Substitutions in a nanobody directed at cingulin

The target was cingulin from Bacilli, or possibly one domain of it: MALIDIIEKQLADTQRKISDLDDAYHHSCCQFEEKLDDLSVRKNKIINMLQETYDAVEYDLRYSNDSSDMMTLNRILDSYHDDLEQAYHKEYYALSAQEEEYRANYIRQRSEHELTFEELQREKKRELMK

The starting nanobody, numbered sequentially and not by an antibody scheme, was: QVQLVESGGGLVQPGGSLRLSCAASGFDFDDYDMNWVRQPPGKGLEWVSAISYSSGNTYYADSVEGRFTIIRDNDKKMVYLQMTSLKTEDTAVYYCARVKRPSSGGGRGSLDPEGQGTQVTVSS

This is the structural model for those sequences.
């Protein structure tokens, strides 16, 4: 196999590695977006359930003279809402850190392959000038 | 230009305490939630703690809850991480980072460690 044919194969292999890395990173970005969207959807479902509970109990209490039950309900629902906000923000920050780690690794690996490709192109030019 | 400068790291025995500091400049500090993340040896970034822009809420990873306390001072543009009951698994380079609020307009913000970090080594 001629040296130029070996270099061309190495260029093609390096280009394929870059393309595969770009595809994997794009897929990862989509997965992180989906995880964040799912987190928001789950939070909103729970908020809606808390609102429905409030509305149902408030309606029943319209016929009651005991206001202490409404105060108890509000305290319980506030506690659930606080727990929900805690869990949501905790997961949001954890996902953000995971996404940044993936991005940093992608940038580093892509730069390494780009340098390899440039070196092989220079080697090809030297060989063609012989 | 955005700068986050971490300090306060060091070598400490298990069970010991350290207080990390982060000096922020070059952005509207009061509009951002501030975070600590860490990178243990040979591992990726791990989220540690966050504090809301108003200091109204604090958040902790399960591994540090009850041992670490995050504090911010908006007048001085400072974030602190008070660490107690330190364990060998807390060994890492610690970075502070700003994060766009989840409820802010303008889409998803990135968590980006801007500084060089500060080394915490917990060893007997």
């Amino acid at each position: 196999m001629a040296l130029i044919d070996i270099i061309e194969k190495q260029l093609a292999d390096t280009q394929r590695k870059i393309s595969d890395l770009d595809d994997a990173y794009h897929h990862s970005c989509c997965q992180f977006e989906e995880k964040l969207d799912d987190l928001s959807v789950r939070k909103n479902k729970i908020i809606n359930m808390l609102q429905e509970t409030y509305d149902a109990v408030e309606y029943d209490l319209r016929y009651s003279n005991d206001s202490s039950d409404m105060m108890t309900l509000n305290r319980i629902l506030d506690s659930y809402h606080d727990d929900l906000e805690q869990a949501y923000h905790k997961e949001y920050y954890a996902l953000s850190a995971q996404e940044e780690e993936y991005r940093a690794n992608y940038i580093r690996q892509r730069s390494e392959h780009e340098l390899t490709f440039e070196e092989l192109q220079r080697e090809k030019k030297r060989e063609l000038m012989k | 230009q955005v700068q986050l400068v971490e300090s306060g790291g060091g070598l400490v025995q298990p069970g010991g305490s350290l207080r990390l500091s982060c000096a922020a400049s070059g952005f509207d500090f009061d509009d951002y939630d501030m975070n600590w993340v860490r990178q243990p040896p040979g591992k990726g970034l791990e989220w540690v703690s966050a504090i809301s822009y108003s200091s109204g809420n604090t958040y902790y990873a399960d591994s540090v809850e009850g041992r670490f306390t995050i504090i911010r001072d908006n007048d001085k543009k400072m974030v602190y991480l008070q660490m107690t009951s330190l364990k060998t698994e807390d060994t890492a380079v610690y970075y502070c980072a700003r994060v766009k609020r989840p409820s802010s307009g303008g889409g998803r913000g990135s968590l980006d460690p801007e500084g060089q970090g500060t080394q915490v080594t917990v060893s007997s």

All structures and outcomes described here were computed predictions, and none was confirmed by experiment.

Trial 1, R108I, ranked worse than the starting design. The binder's Arg108 had formed a salt bridge with target Glu33, which uncharged isoleucine could not make, and the variant could not be placed reliably on the target. Whether the lost charge or the new branched side chain was responsible remained unclear. The starting sequence stayed the working design.

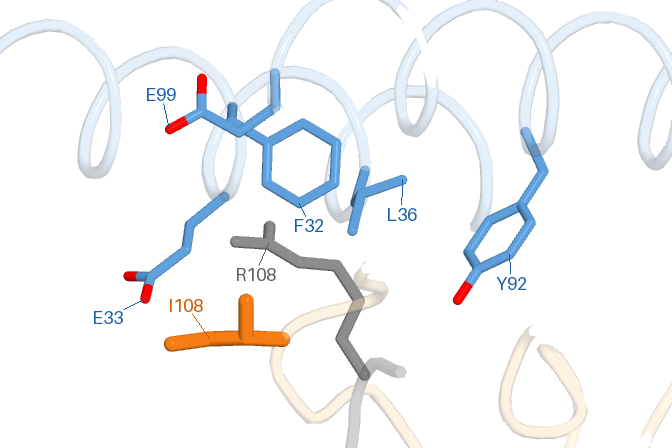
R108I with the old side chain in gray, the new one in orange, and target Phe32, Glu33, Leu36, Tyr92 and Glu99 in blue. The close-ups each come from a single predicted structure, whose polar contacts are dashed; some don't hold up in repeat predictions, and the text doesn't count them.

In trial 2, N35D was predicted to be very harmful and was dropped. The binder's Asn35 had rested against target Tyr93, whereas the variant had no well-defined binding mode. Aspartate is nearly the same size as asparagine, so the likely cost was a negative charge partly buried beside the aromatic ring.

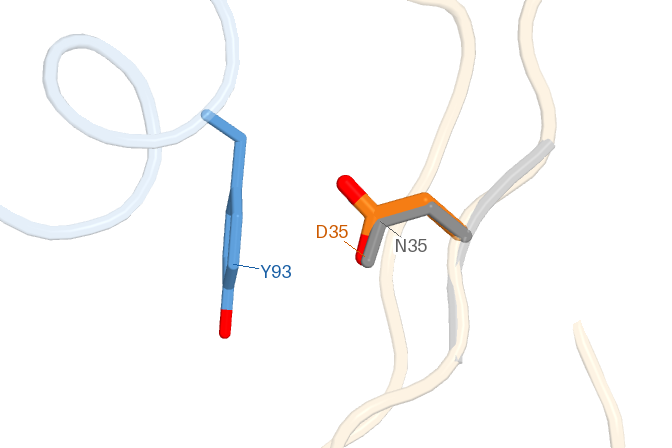
N35D, laid onto the earlier design's pose, beside target Tyr93.

Trial 3 introduced R101S, which ranked better and entered the working design. Neither arginine nor serine at this binder position made a consistent contact with the target, so direct contacts did not explain the gain.

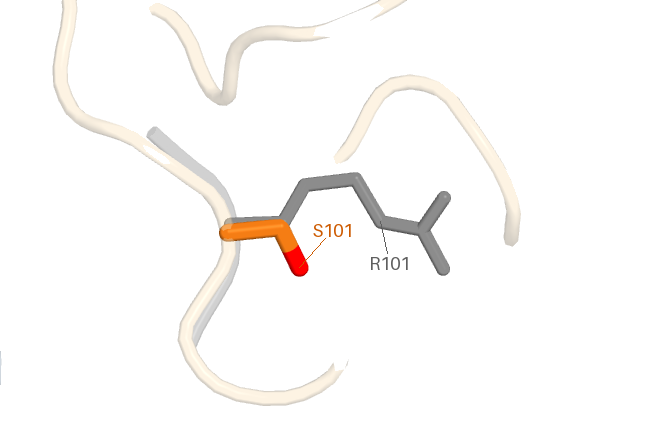
R101S, with no target residue close enough to be drawn.

Trial 4, N35F, ranked far worse and was discarded. The contact between binder Asn35 and target Tyr93 again gave way to an uncertain placement of the whole nanobody. Together with N35D, this suggested a confined site that suited a small, neutral amide and accepted neither a negative charge nor a bulky ring.

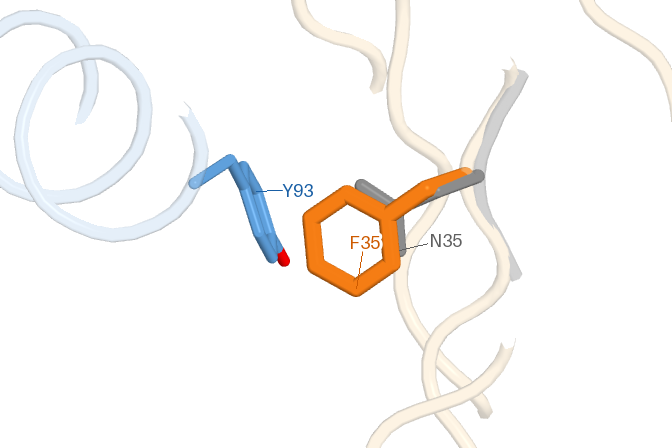
N35F, laid onto the earlier design's pose, beside target Tyr93.

Trial 5 combined K100Y, P102H and R108H, and the set was predicted to be harmful. The binder's Lys100 had only grazed target Tyr92, while Pro102 had sat against target Tyr88, His89 and Tyr92; neither replacement kept a regular contact. Binder Arg108, which in the working design paired with target Glu33 and Glu99 and touched Leu36, became a histidine lying against target Phe32 and Leu36. The lost proline packing was a plausible cause, but the three effects could not be separated, and none of the substitutions was kept.

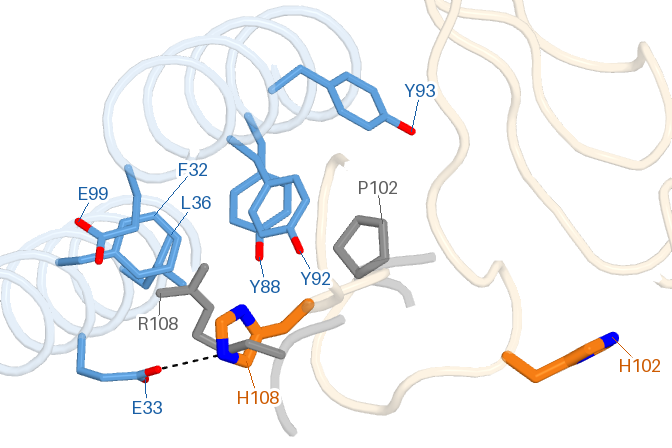
R108H and P102H among target Phe32, Glu33, Leu36, Tyr88, Tyr92, Tyr93 and Glu99.

With Y59T, in trial 6, the nanobody ranked far worse, and the working design stood. The binder's Tyr59 had stretched across Gln86, His89 and Tyr93, on successive turns of a target helix. Threonine retained a hydroxyl but was probably too short to cover that surface, and no dependable complex was obtained.

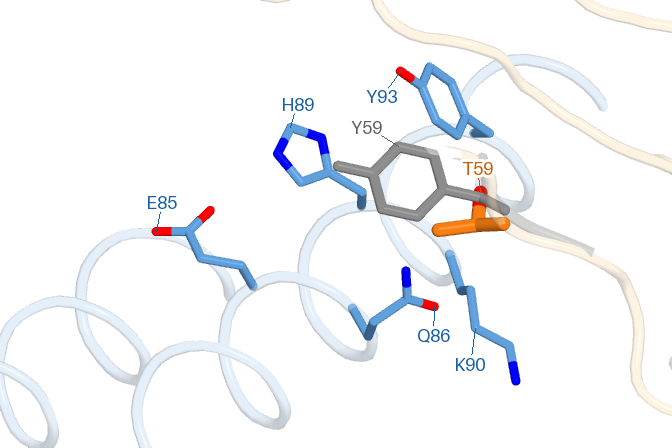
Y59T on the earlier design's pose, with target Glu85, Gln86, His89, Lys90 and Tyr93.

Trial 7 brought together Y53S, S103E and R108S. It ranked better, and all three were carried forward. Binder position 53 had no lasting contact before or after. Glu103, replacing a serine that also had none, formed a hydrogen bond to target His89, although it lay near the like charge of target Glu85. Binder Ser108 gave up the salt bridges to target Glu33 and Glu99 and only brushed Leu36, while the backbone of neighbouring Gly109 gained a hydrogen bond to target Ser96. The new hydrogen bonds may have outweighed the losses. No single substitution could be credited, but the arginine's salt bridges were evidently dispensable in this combination.

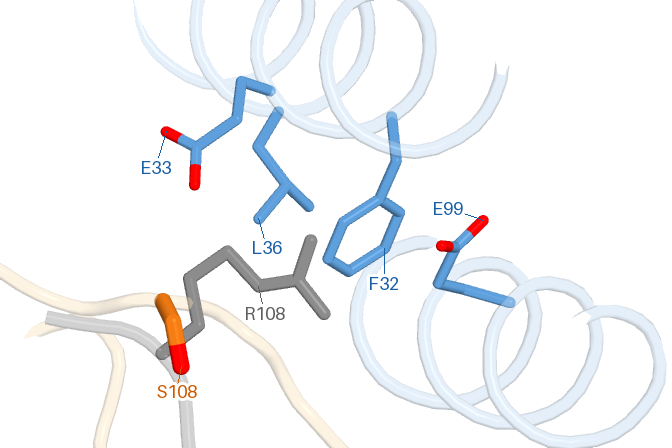
R108S with target Phe32, Glu33, Leu36 and Glu99.

G109P, in trial 8, was predicted to be harmless but brought no advantage, so glycine was retained. The binder's Gly109 had bonded through its backbone to target Ser96. Proline, which has no backbone amide hydrogen, lost that bond and instead nestled against target Phe32, Leu36, Tyr92 and Ser96. The added packing appeared roughly to repay the lost polar contact.

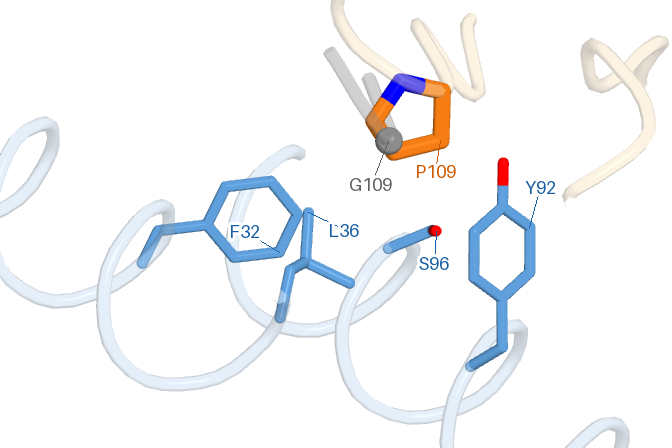
G109P with target Phe32, Leu36, Tyr92 and Ser96.

Trial 9 joined D33S, S52T and P102L in a variant that ranked far worse and was set aside. The binder's Asp33 had both touched and hydrogen-bonded to target Tyr93, and Pro102 had fitted against target Tyr88, His89 and Tyr92, whereas Ser52 had no regular partner. The variant's position on the target was too uncertain to assign new contacts. Shortening residue 33 and removing the rigid proline ring were the likelier causes, although neither was tested alone.

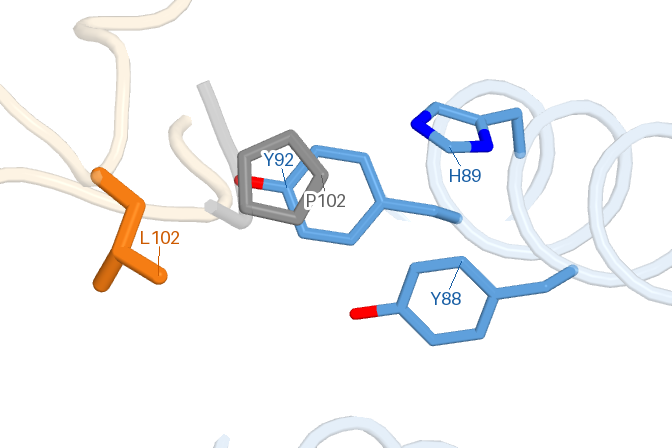
P102L on the earlier design's pose, with target Tyr88, His89 and Tyr92.

Trial 10, Y59H, was predicted to be strongly harmful, and tyrosine was kept. In the working design, binder Tyr59 lay against target Gln86, His89, Lys90 and Tyr93, but the histidine variant found no convincing orientation. An aromatic ring as such seemed insufficient, perhaps because histidine's is smaller and more polar.

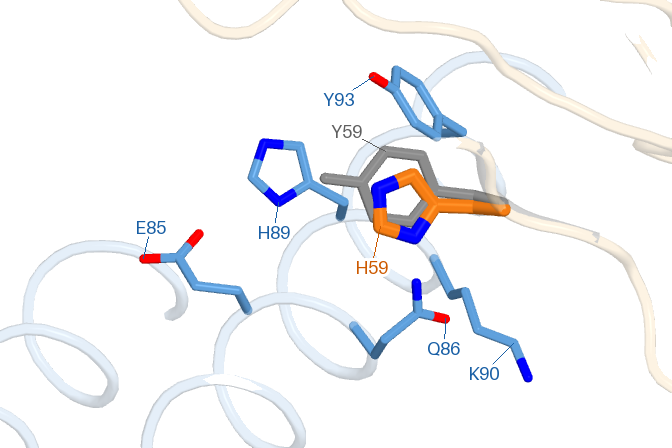
Y59H on the earlier design's pose, with target Glu85, Gln86, His89, Lys90 and Tyr93.

In trial 11, S110T ranked about level with the working design and was not adopted. Neither serine nor threonine at this binder position engaged the target consistently, so the extra methyl group presumably had little to gain or disturb.

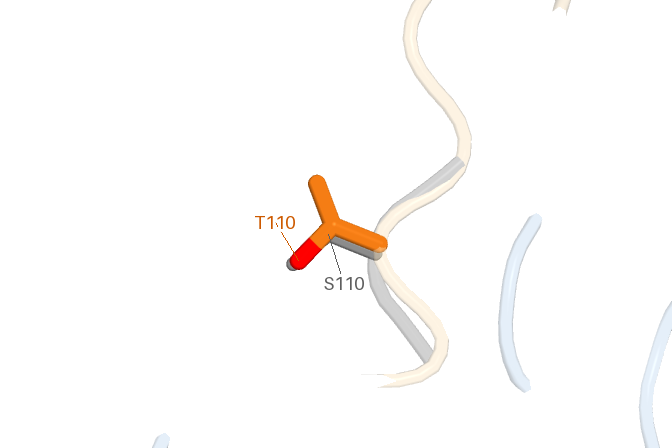
S110T, with no target residue near enough to be shown.

Trial 12 made the substitution P113R, which was predicted to be helpful and became part of the working design. The binder's Pro113 had simply leaned on target Glu100. Arginine preserved that packing and added a salt bridge to the same residue, while binder Leu45 lost its own contact with Glu100. The gain probably came from matching an acidic patch with a long, positively charged side chain.

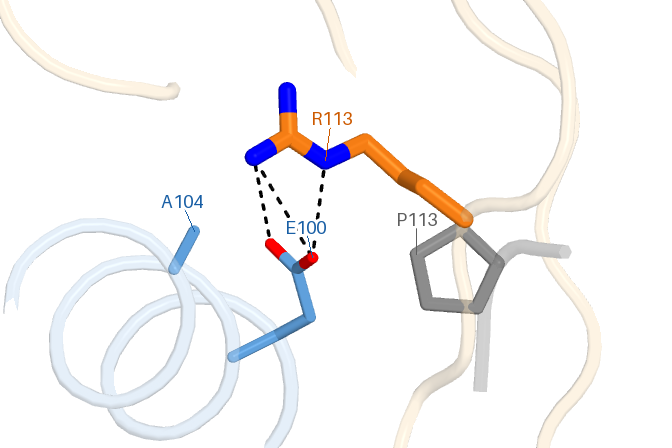
P113R with target Glu100 and Ala104.

Trial 13, comprising Y59Q, G109A and R113L, ranked far worse and was rejected. Binder Gln59 still touched target Gln86 and His89 and hydrogen-bonded to the backbone of Lys90, but no longer reached Tyr93. Binder Ala109 kept the backbone bond to target Ser96 and exchanged another, to Tyr92, for packing. Binder Leu113 stayed against target Glu100 without the salt bridge. Elsewhere, binder Thr58 lost its backbone bond to target Gln86, and binder Leu111 its contact with Glu100. The losses at positions 59 and 113 agreed with the single substitutions tried there, though their shares were unknown.

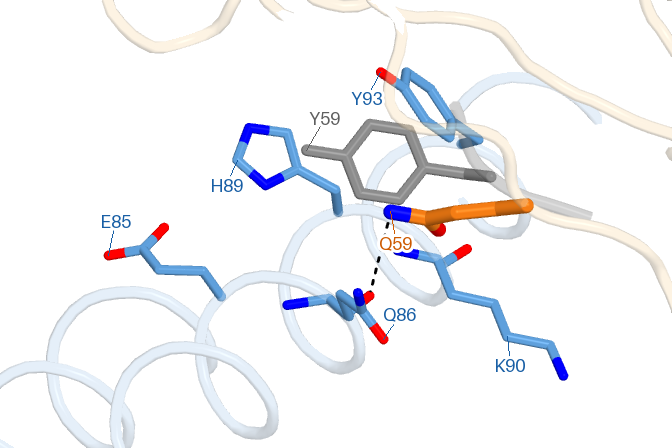
Y59Q with target Glu85, Gln86, His89, Lys90 and Tyr93.

The substitutions of trial 14, D33G, Y59G and R113H, were together predicted to be very harmful, and none was retained. Glycine removed the binder side chains at positions 33 and 59, both of which had held target Tyr93. Histidine, shorter than arginine and mostly neutral, was unlikely to reproduce the salt bridge to target Glu100. No reliable complex emerged, and the damage could not be apportioned, although changes at position 59 alone had already caused large drops.

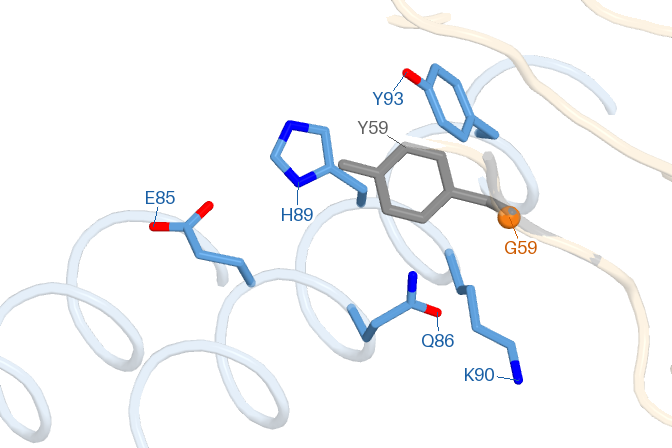
Y59G on the earlier design's pose, with target Glu85, Gln86, His89, Lys90 and Tyr93.

Trial 15, G107M, was predicted to be neutral and left the working design unchanged. The binder's Gly107 had made only glancing contact with target Tyr92, and methionine found no stable partner, which suggested that this position lay at the margin of the interface.

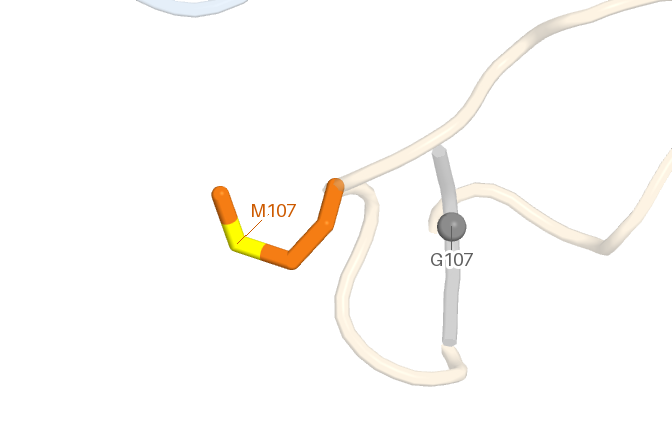
G107M, with the old binder laid onto the new pose and no target residue close enough to be drawn.

The best design overall was that of trial 12, which carried Y53S, R101S, S103E, R108S and P113R. It ranked far better than the start, and its interface was predicted with confidence.

Its sequence was: QVQLVESGGGLVQPGGSLRLSCAASGFDFDDYDMNWVRQPPGKGLEWVSAISSSSGNTYYADSVEGRFTIIRDNDKKMVYLQMTSLKTEDTAVYYCARVKSPESGGGSGSLDREGQGTQVTVSS

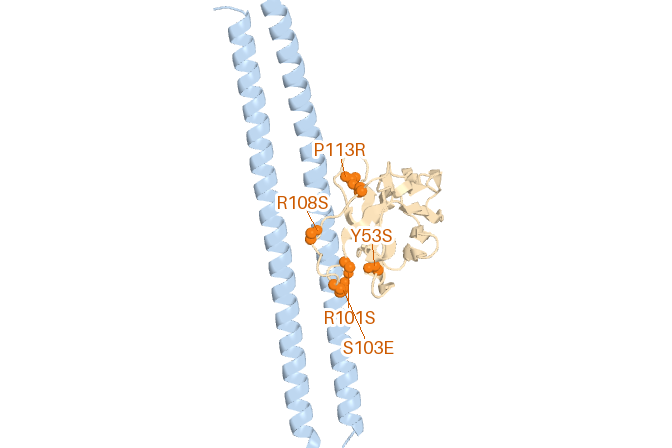
The whole final complex, with the target in pale blue, the binder in pale orange and the side chains that differ from the start as orange spheres.

Taken together, the predictions favoured a binder that covered the target's helical face from about Glu85 to Ala104 and enclosed Tyr93. In the final model, binder Asp33 hydrogen-bonded to that tyrosine while Trp47, Ala50, Tyr59 and Val99 surrounded it. The clearest preferences were for tyrosine at binder position 59 and for small, neutral asparagine at 35, even though Asn35 was not among the final contacts. Aspartate at 33 and proline at 102, the latter set against target Tyr88, His89 and Tyr92, also appeared worth keeping, although they were changed only in combinations.

Around this core, the favoured design matched the target's charges, with binder Arg113 facing Glu100 and the untested binder Asp62 facing Lys90. It also offered hydrogen bonds from binder Glu103 to target His89 and from the Gly109 backbone to target Tyr92 and Ser96. In the binder, serine was preferred to arginine at 101 and was accepted at 108 as part of a combination, while the single substitutions at 107, 109 and 110 made little difference. The predictions argued against a smaller side chain at 59, negative charge or bulk at 35, isoleucine at 108 and, less certainly, giving up the positive charge at 113.